# Side-chain swaps in a minibinder against a phage head-tail adapter

The target is the phage head-tail adapter protein from Bacillales.

Target sequence: MLYDEFPHTVKIKEEKSVSNGSGGSTKRWEVTSEFECFMDSPSSSRLVEMKQLGVSFHRDMYYPYGIEIPVKARIEFEGVEYTAAGDAEDQGGMNEIMRLPLKRV

Starting binder sequence: SNMTIEERRRVLREIIAILDELHEQARDPGIRAKIRSSREYAQDLLDDVEDNSPEGFEFGVRTLERWIRKLRRMIAAE

The two are predicted to dock like this:
């Protein structure tokens, strides 16, 4: 990774069906991956611009290009869970860093 | 960071000027598109410089400096 100083780590959680031992199943959230990233607080200007497009969010997650975030995944950071609030965008078109807006669950 | 807001503006304006120079030099449409997108990223940081956290500013500048080095190499290989 070119960014040795990504200061944060997140856990990716996915909802999975697990056997309950009686022929049925229950659903639970399981950690399926972890990676280093930069969990940033978005500027006021960016919050307003996105709200004008109908999107409320709380964090910008900057993370390495090539990591796939499942559509229904939850992202856990410091005990708080988030979901994607919009599309991941390749910053600068450099195939190095993605930005994903996140909202708190 | 110990930088004042005006010092941060100066850094970002210098980065934008470098990207404008690289855009004039580049011939490849793909490289030119990357320069434009990098410039947009820098402009967004500049527009919000008073609201950016010091950590967000530093991350952004390190990212842009790395991108400039890569873009210079791409242009040299044209």
């Amino acid at each position: 990774m070119l960014y040795d100083e990504f200061p944060h780590t997140v856990k990716i959680k996915e909802e999975k069906s697990v056997s309950n031992g009686s022929g049925g199943s229950t659903k639970r959230w399981e950690v399926t991956s972890e990676f280093e990233c930069f969990m940033d607080s978005p500027s006021s200007s960016r919050l307003v611009e996105m709200k004008q497009l109908g999107v409320s969010f709380h964090r910008d997650m900057y993370y390495p290009y090539g990591i796939e975030i499942p559509v229904k995944a939850r992202i856990e950071f410091e005990g708080v869970e988030y979901t994607a609030a919009g599309d991941a965008e390749d910053q600068g078109g450099m195939n190095e860093i993605m930005r994903l807006p996140l909202k708190r669950v | 960071s110990n930088m004042t807001i005006e010092e941060r503006r100066r850094v970002l304006r210098e980065i934008i000027a470098i990207l404008d120079e690289l855009h004039e030099q580049a011939r490849d449409p793909g490289i030119r598109a990357k320069i434009r997108s990098s410039r947009e990223y820098a402009q967004d940081l500049l527009d919000d410089v008073e609201d950016n956290s010091p950590e967000g500013f530093e991350f952004g500048v390190r990212t842009l400096e790395r991108w400039i080095r890569k873009l210079r190499r791409m242009i040299a290989a044209e």

All structures and effects on binding here come from computation rather than experiment.

## Design 1: E55S

Problem: What happens when E55S shortens a glutamate on the binder's third helix?

Solution: Predicted binding is reduced, so the starting binder remains the baseline. Both residues rest against target F38. Serine may cover the ring less well, but the contacts show no clear cause.

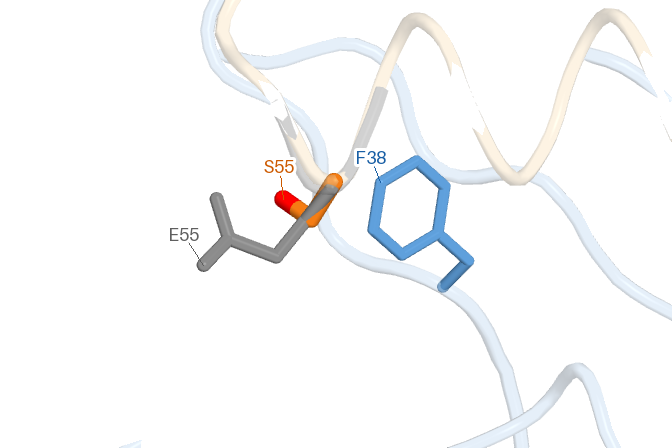
E55S beside target F38, with the old side chain gray, the new one orange and the target's residues blue. These views use one predicted model apiece and draw its polar contacts as dashes; some don't hold up in repeat predictions, and the text doesn't count them.

## Design 2: G56M

Problem: One position along, how does G56M fare?

Solution: Predicted affinity is higher, and M56 joins the baseline. Glycine only grazes target F38 and D40, whereas methionine lies against both and reaches target Y62. Its flexible, nonpolar chain probably fills a gap beside the rings. Binder D51 also gains a hydrogen bond to target S45.

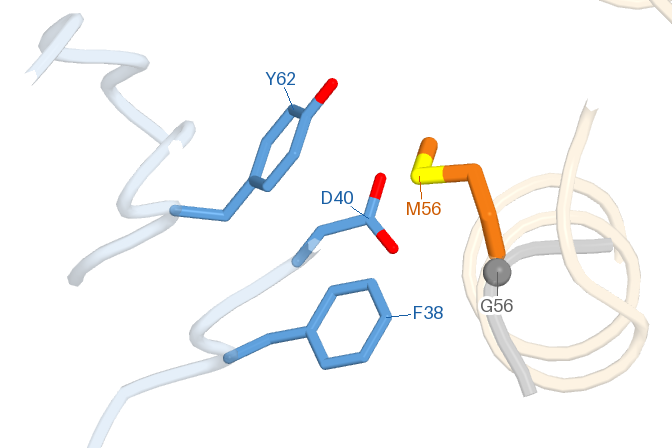
G56M with target F38, D40 and Y62.

## Design 3: D44Y

Problem: What does D44Y do on the second helix?

Solution: Predicted binding is greatly reduced, and D44 stays. Aspartate has no stable partner, while tyrosine meets target R46. However, binder Y41 leaves target Q91, and binder D51 loses its bond to target S45. Accommodating the ring may disturb other contacts along this helix.

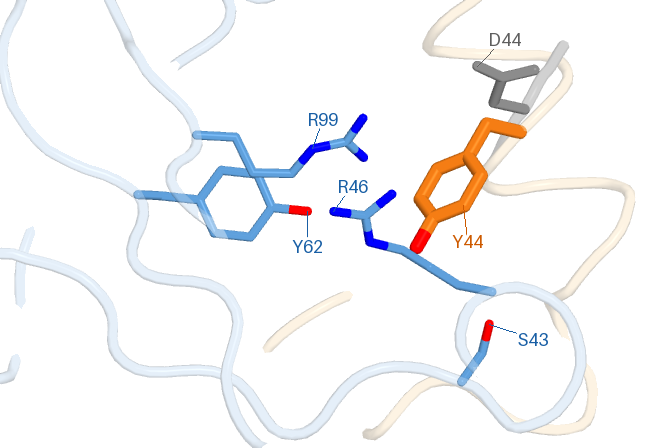
D44Y with target S43, R46, Y62 and R99.

## Design 4: D51L

Problem: What if D51L makes the end of that helix more hydrophobic?

Solution: The swap is expected to reduce affinity and is dropped. Aspartate contacts target S43 and hydrogen-bonds to S45; leucine only brushes these serines and S44. Although binder D48 takes over the bond, this patch seems to prefer a polar partner.

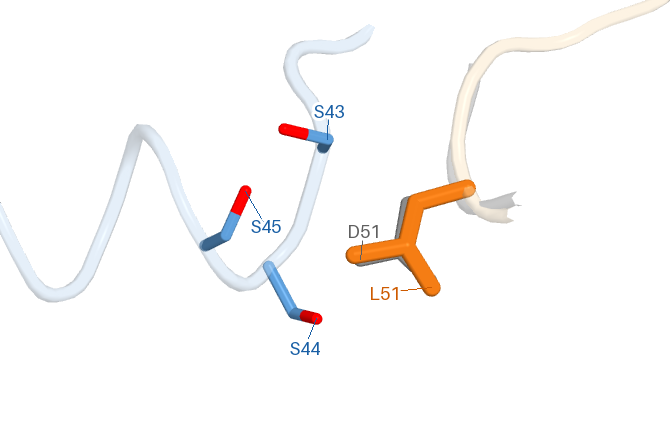
D51L with target S43, S44 and S45.

## Design 5: W67Y

Problem: How does exchanging aromatic rings on the third helix, W67Y, turn out?

Solution: Predicted binding is improved, and Y67 is carried forward. Tryptophan lies against target Q91, G92 and M94 and hydrogen-bonds to E96. Tyrosine touches the same loop but bonds to the backbone of Q91. Binder S38 gains hydrogen bonds to target G92, although binder K34 loses its bond to target G93 and binder T63 draws away from target I97. The smaller ring may let the loop settle closer.

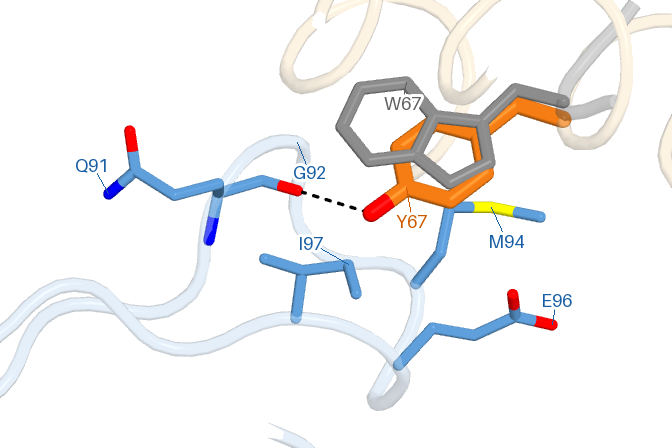
W67Y with target Q91, G92, M94, E96 and I97.

## Design 6: S38K, D51A, S53A

Problem: What comes of S38K and D51A on the second helix, with S53A in the following loop?

Solution: Predicted affinity is far lower, and the baseline stands. The old side chains bond to target G92, bond to S45 and skim D40, respectively. The variant cannot be placed reliably on the target, so its contacts offer no explanation.

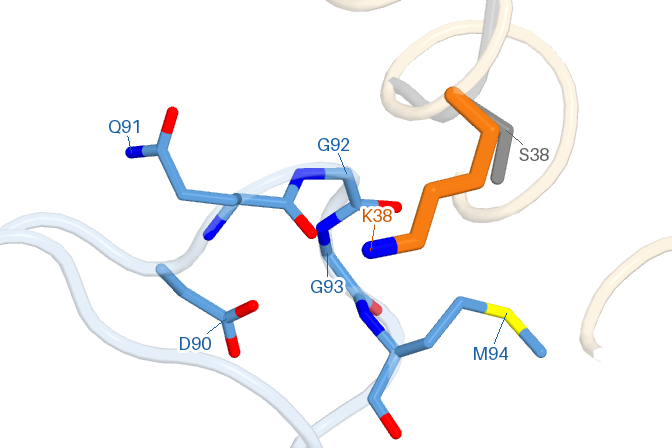
S38K, overlaid on the baseline's pose, with target D90 through M94.

## Design 7: S38N

Problem: And S38N by itself?

Solution: This too is expected to reduce affinity sharply, so S38 stays. Asparagine still hydrogen-bonds to target G92, but the bond between the two backbones disappears, as does binder Y67's contact with that glycine. A small side chain probably allows the close approach that both require.

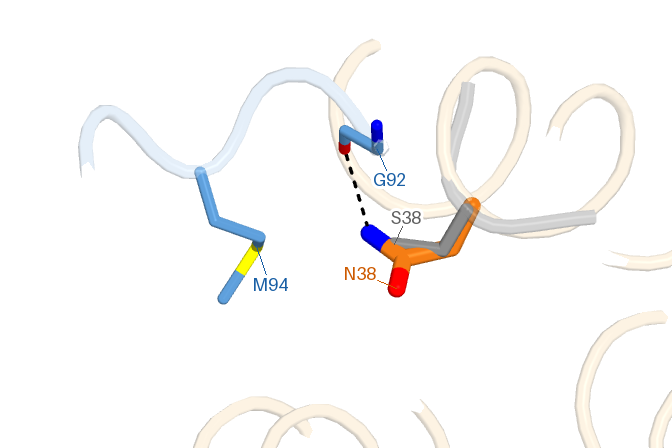
S38N with target G92 and M94.

## Design 8: S37R, Y41F, N52Y

Problem: How do S37R and Y41F on the second helix combine with N52Y in the loop?

Solution: Predicted binding is much reduced, and none is kept. Arginine extends serine's contact with target G92 to G93, phenylalanine nearly loses tyrosine's contact with target Q91, and Y52, like asparagine, hardly reaches the target. The backbone bond between binder S38 and target G92 again breaks, though no single swap can be blamed.

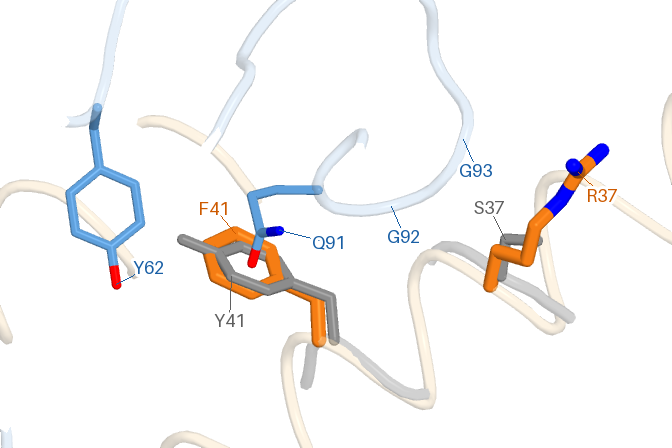
S37R and Y41F with target Y62, Q91, G92 and G93.

## Design 9: M74L

Problem: What is the effect of M74L, late in the third helix?

Solution: Predicted binding is essentially unchanged, and the baseline keeps M74. Methionine only skims target M94 and leucine makes no lasting contact, so there seems little to lose here.

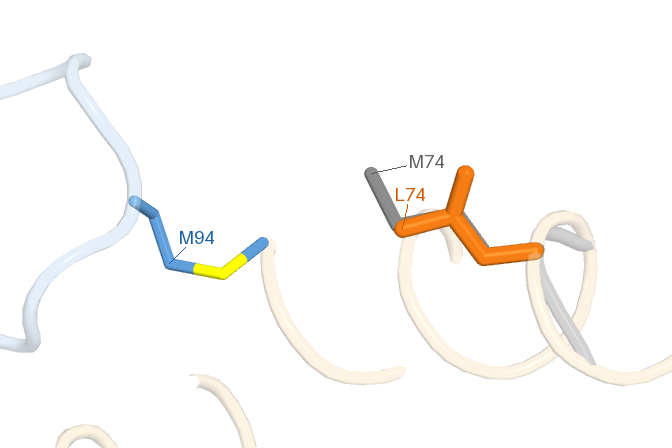
M74L with target M94.

## Design 10: D44Y

Problem: How does D44Y fare now that the binder carries Y67?

Solution: Predicted affinity is lower, though by less than before, and the swap is again dropped. Tyrosine reaches target R46 where aspartate has no regular partner, but binder D51 loses contact with target S43. In both backgrounds, the added contact comes with a loss elsewhere.

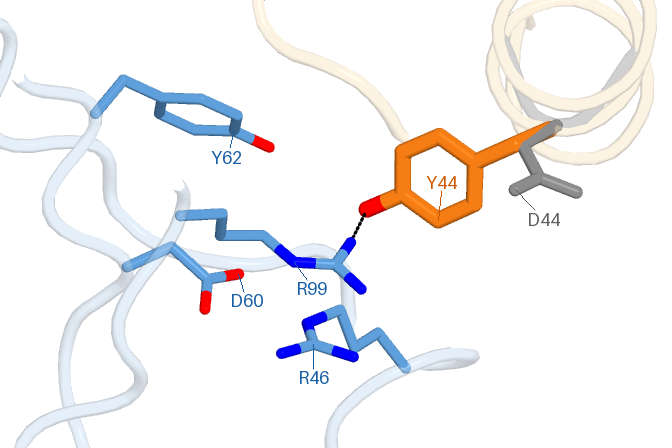
D44Y with target R46, D60, Y62 and R99.

## Design 11: S38N, Y41R, M56G

Problem: What happens when S38N and Y41R accompany the reversal M56G?

Solution: Predicted binding is reduced, leaving the baseline in place. N38 again lacks the backbone-to-backbone bond with target G92, and G56 gives up methionine's packing around target F38. R41 trades target Q91 for a hydrogen bond to Y62, near the like charge of target R99. Binder Y67 also loses its hold on target Q91 and G92. Any of these could contribute.

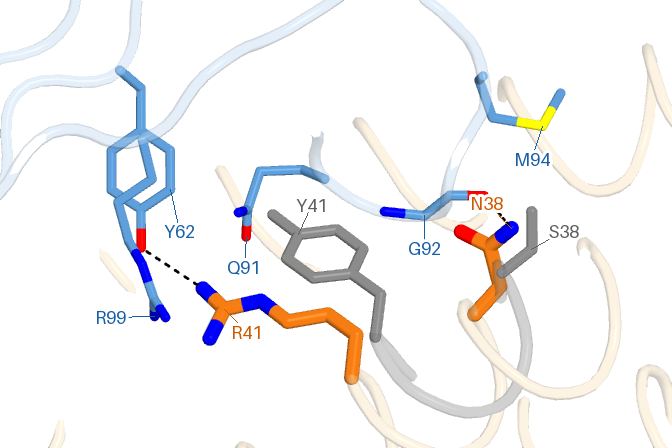
Y41R and S38N with target Y62, Q91, G92, M94 and R99.

## Design 12: S53R, F59L, L71I

Problem: What about S53R in the loop, with F59L and L71I on the third helix?

Solution: Predicted affinity is much lower, and all three are discarded. Arginine turns a faint contact with target D40 into a salt bridge and bonds to the backbone of S41. But L59 loses phenylalanine's reach to target Y62 and I97, and I71 lets go of target M94. Lost hydrophobic packing, along with binder S38's lost backbone bond, plausibly outweighs the polar gains.

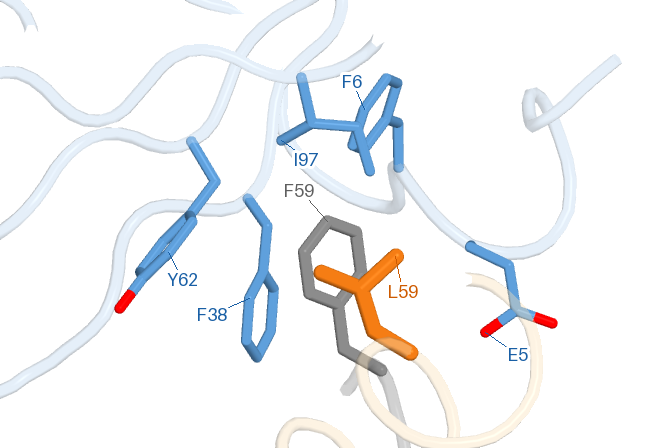
F59L with target E5, F6, F38, Y62 and I97.

## Design 13: I16L, G60A, Y67L

Problem: What follows from I16L on the first helix plus G60A and Y67L on the third?

Solution: The set is expected to reduce affinity greatly and is not adopted. Binder positions 16 and 60 make no lasting target contact before or after. L67 keeps target M94 and E96 but loses G92 and, lacking a hydroxyl, the bond to Q91. That makes Y67L a suspect, though the others could alter the binder's own packing.

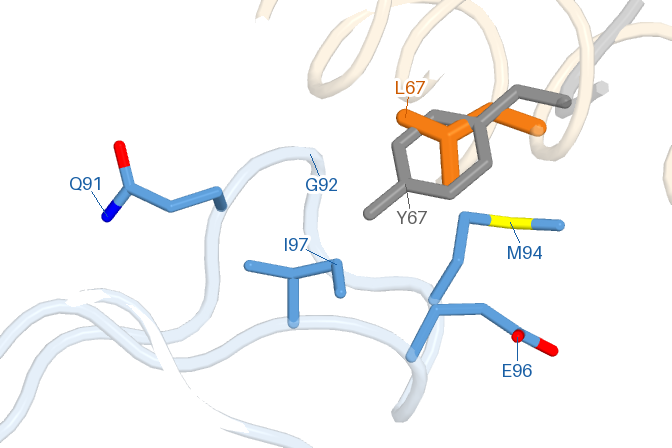
Y67L with target Q91, G92, M94, E96 and I97.

## Design 14: M56V, F59I, R66H

Problem: How does the third helix take M56V, F59I and R66H?

Solution: Predicted binding is strongly reduced, so the baseline holds. V56 loses target F38, while I59 keeps only that ring, giving up target F6, Y62 and I97. H66 touches target E96 without arginine's salt bridges to E5 and E96. Shorter reach and lost charge may both matter.

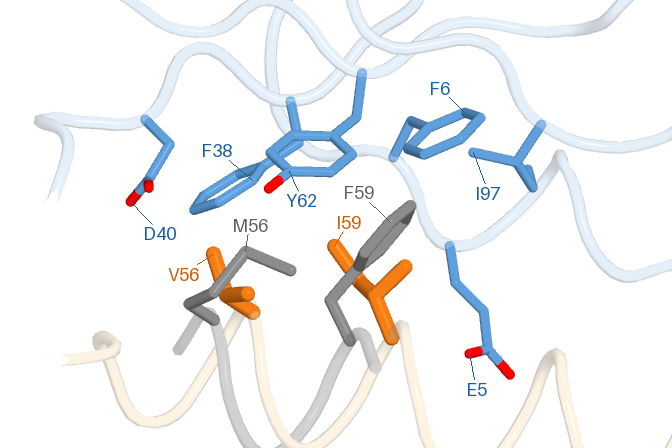
F59I and M56V with target E5, F6, F38, D40, Y62 and I97.

## Design 15: Y41W, T63I, K70R

Problem: What results from Y41W on the second helix with T63I and K70R on the third?

Solution: Together they are expected to enhance affinity, and all enter the baseline. W41 keeps target Q91 and adds G92. I63 settles against target E5 and I97, where threonine only grazes I97. R70 preserves lysine's salt bridge to target E96 and adds a hydrogen bond to the backbone of M94. Each extends an existing contact, but their contributions cannot be separated.

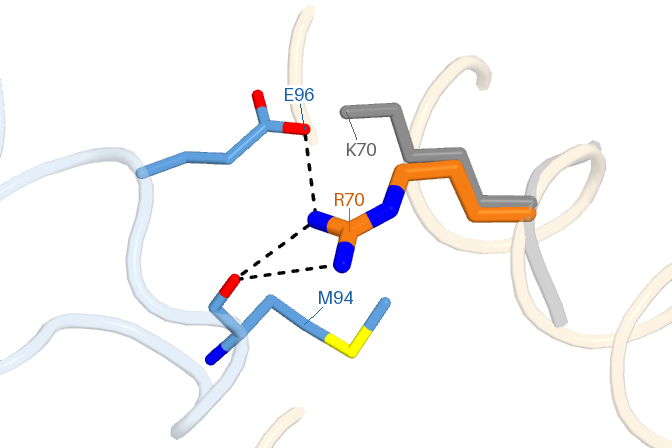
K70R with target M94 and E96.

## Design 16: K34L, I63T, Y67K

Problem: What if K34L on the second helix joins I63T and Y67K?

Solution: Predicted affinity is lower, and the swaps are set aside. L34 retains contact with target M94, while T63 gives up isoleucine's packing. K67 keeps the bond to target Q91 and forms a salt bridge with E96, but leaves G92. Binder S38 also loses a bond to that glycine. New polar contacts apparently fail to offset a looser fit.

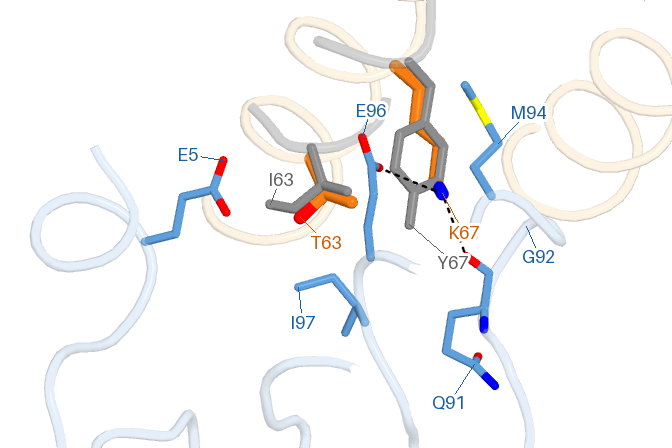
Y67K and I63T with target E5, Q91, G92, M94, E96 and I97.

## Design 17: L71V

Problem: What does shortening a third-helix leucine, L71V, do?

Solution: Predicted binding is about the same, and L71 stays. Leucine rests against target M94 while valine only brushes it, suggesting that this contact contributes little, although a new bond from binder S53 to target D40 could compensate.

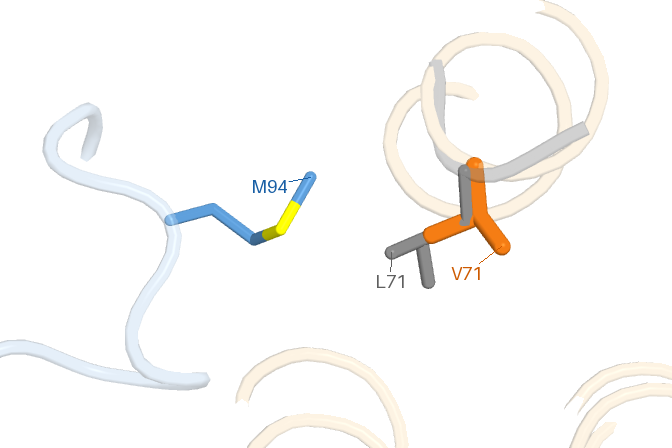
L71V with target M94.

## What this target wants from a binder

The best is Design 15, which carries Y41W, G56M, T63I, W67Y and K70R. Its interface is modelled with confidence, and its predicted binding is greatly improved over the start.

Final binder sequence: SNMTIEERRRVLREIIAILDELHEQARDPGIRAKIRSSREWAQDLLDDVEDNSPEMFEFGVRILERYIRRLRRMIAAE

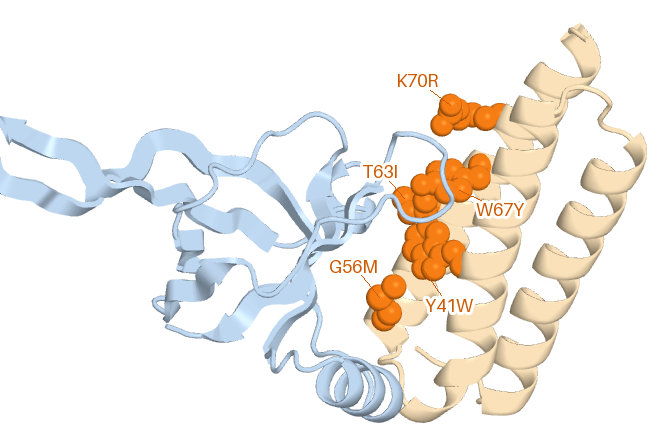
The final complex, with the target pale blue, the binder pale orange and side chains that differ from the start as orange spheres.

The predictions favor covering the target's hydrophobic surface at F6, F38, Y62 and I97. On the binder, that means a long nonpolar methionine at 56 and, judging from combined swaps, an aromatic F59 and a hydrophobic I63.

They also favor a close fit to the target loop from Q91 to E96, with a small serine at binder position 38 and a tyrosine at 67 bonding to its backbone. Binder W41 adds a broad ring there, and R66 and R70 pair with target glutamates, though none of these three is tested alone. Binder D51 suits the target's serine patch.

The predictions disfavor enlarging binder S38, placing tyrosine at 44 or leucine at 51, shortening E55 to serine, and giving up close packing in exchange for a new salt bridge.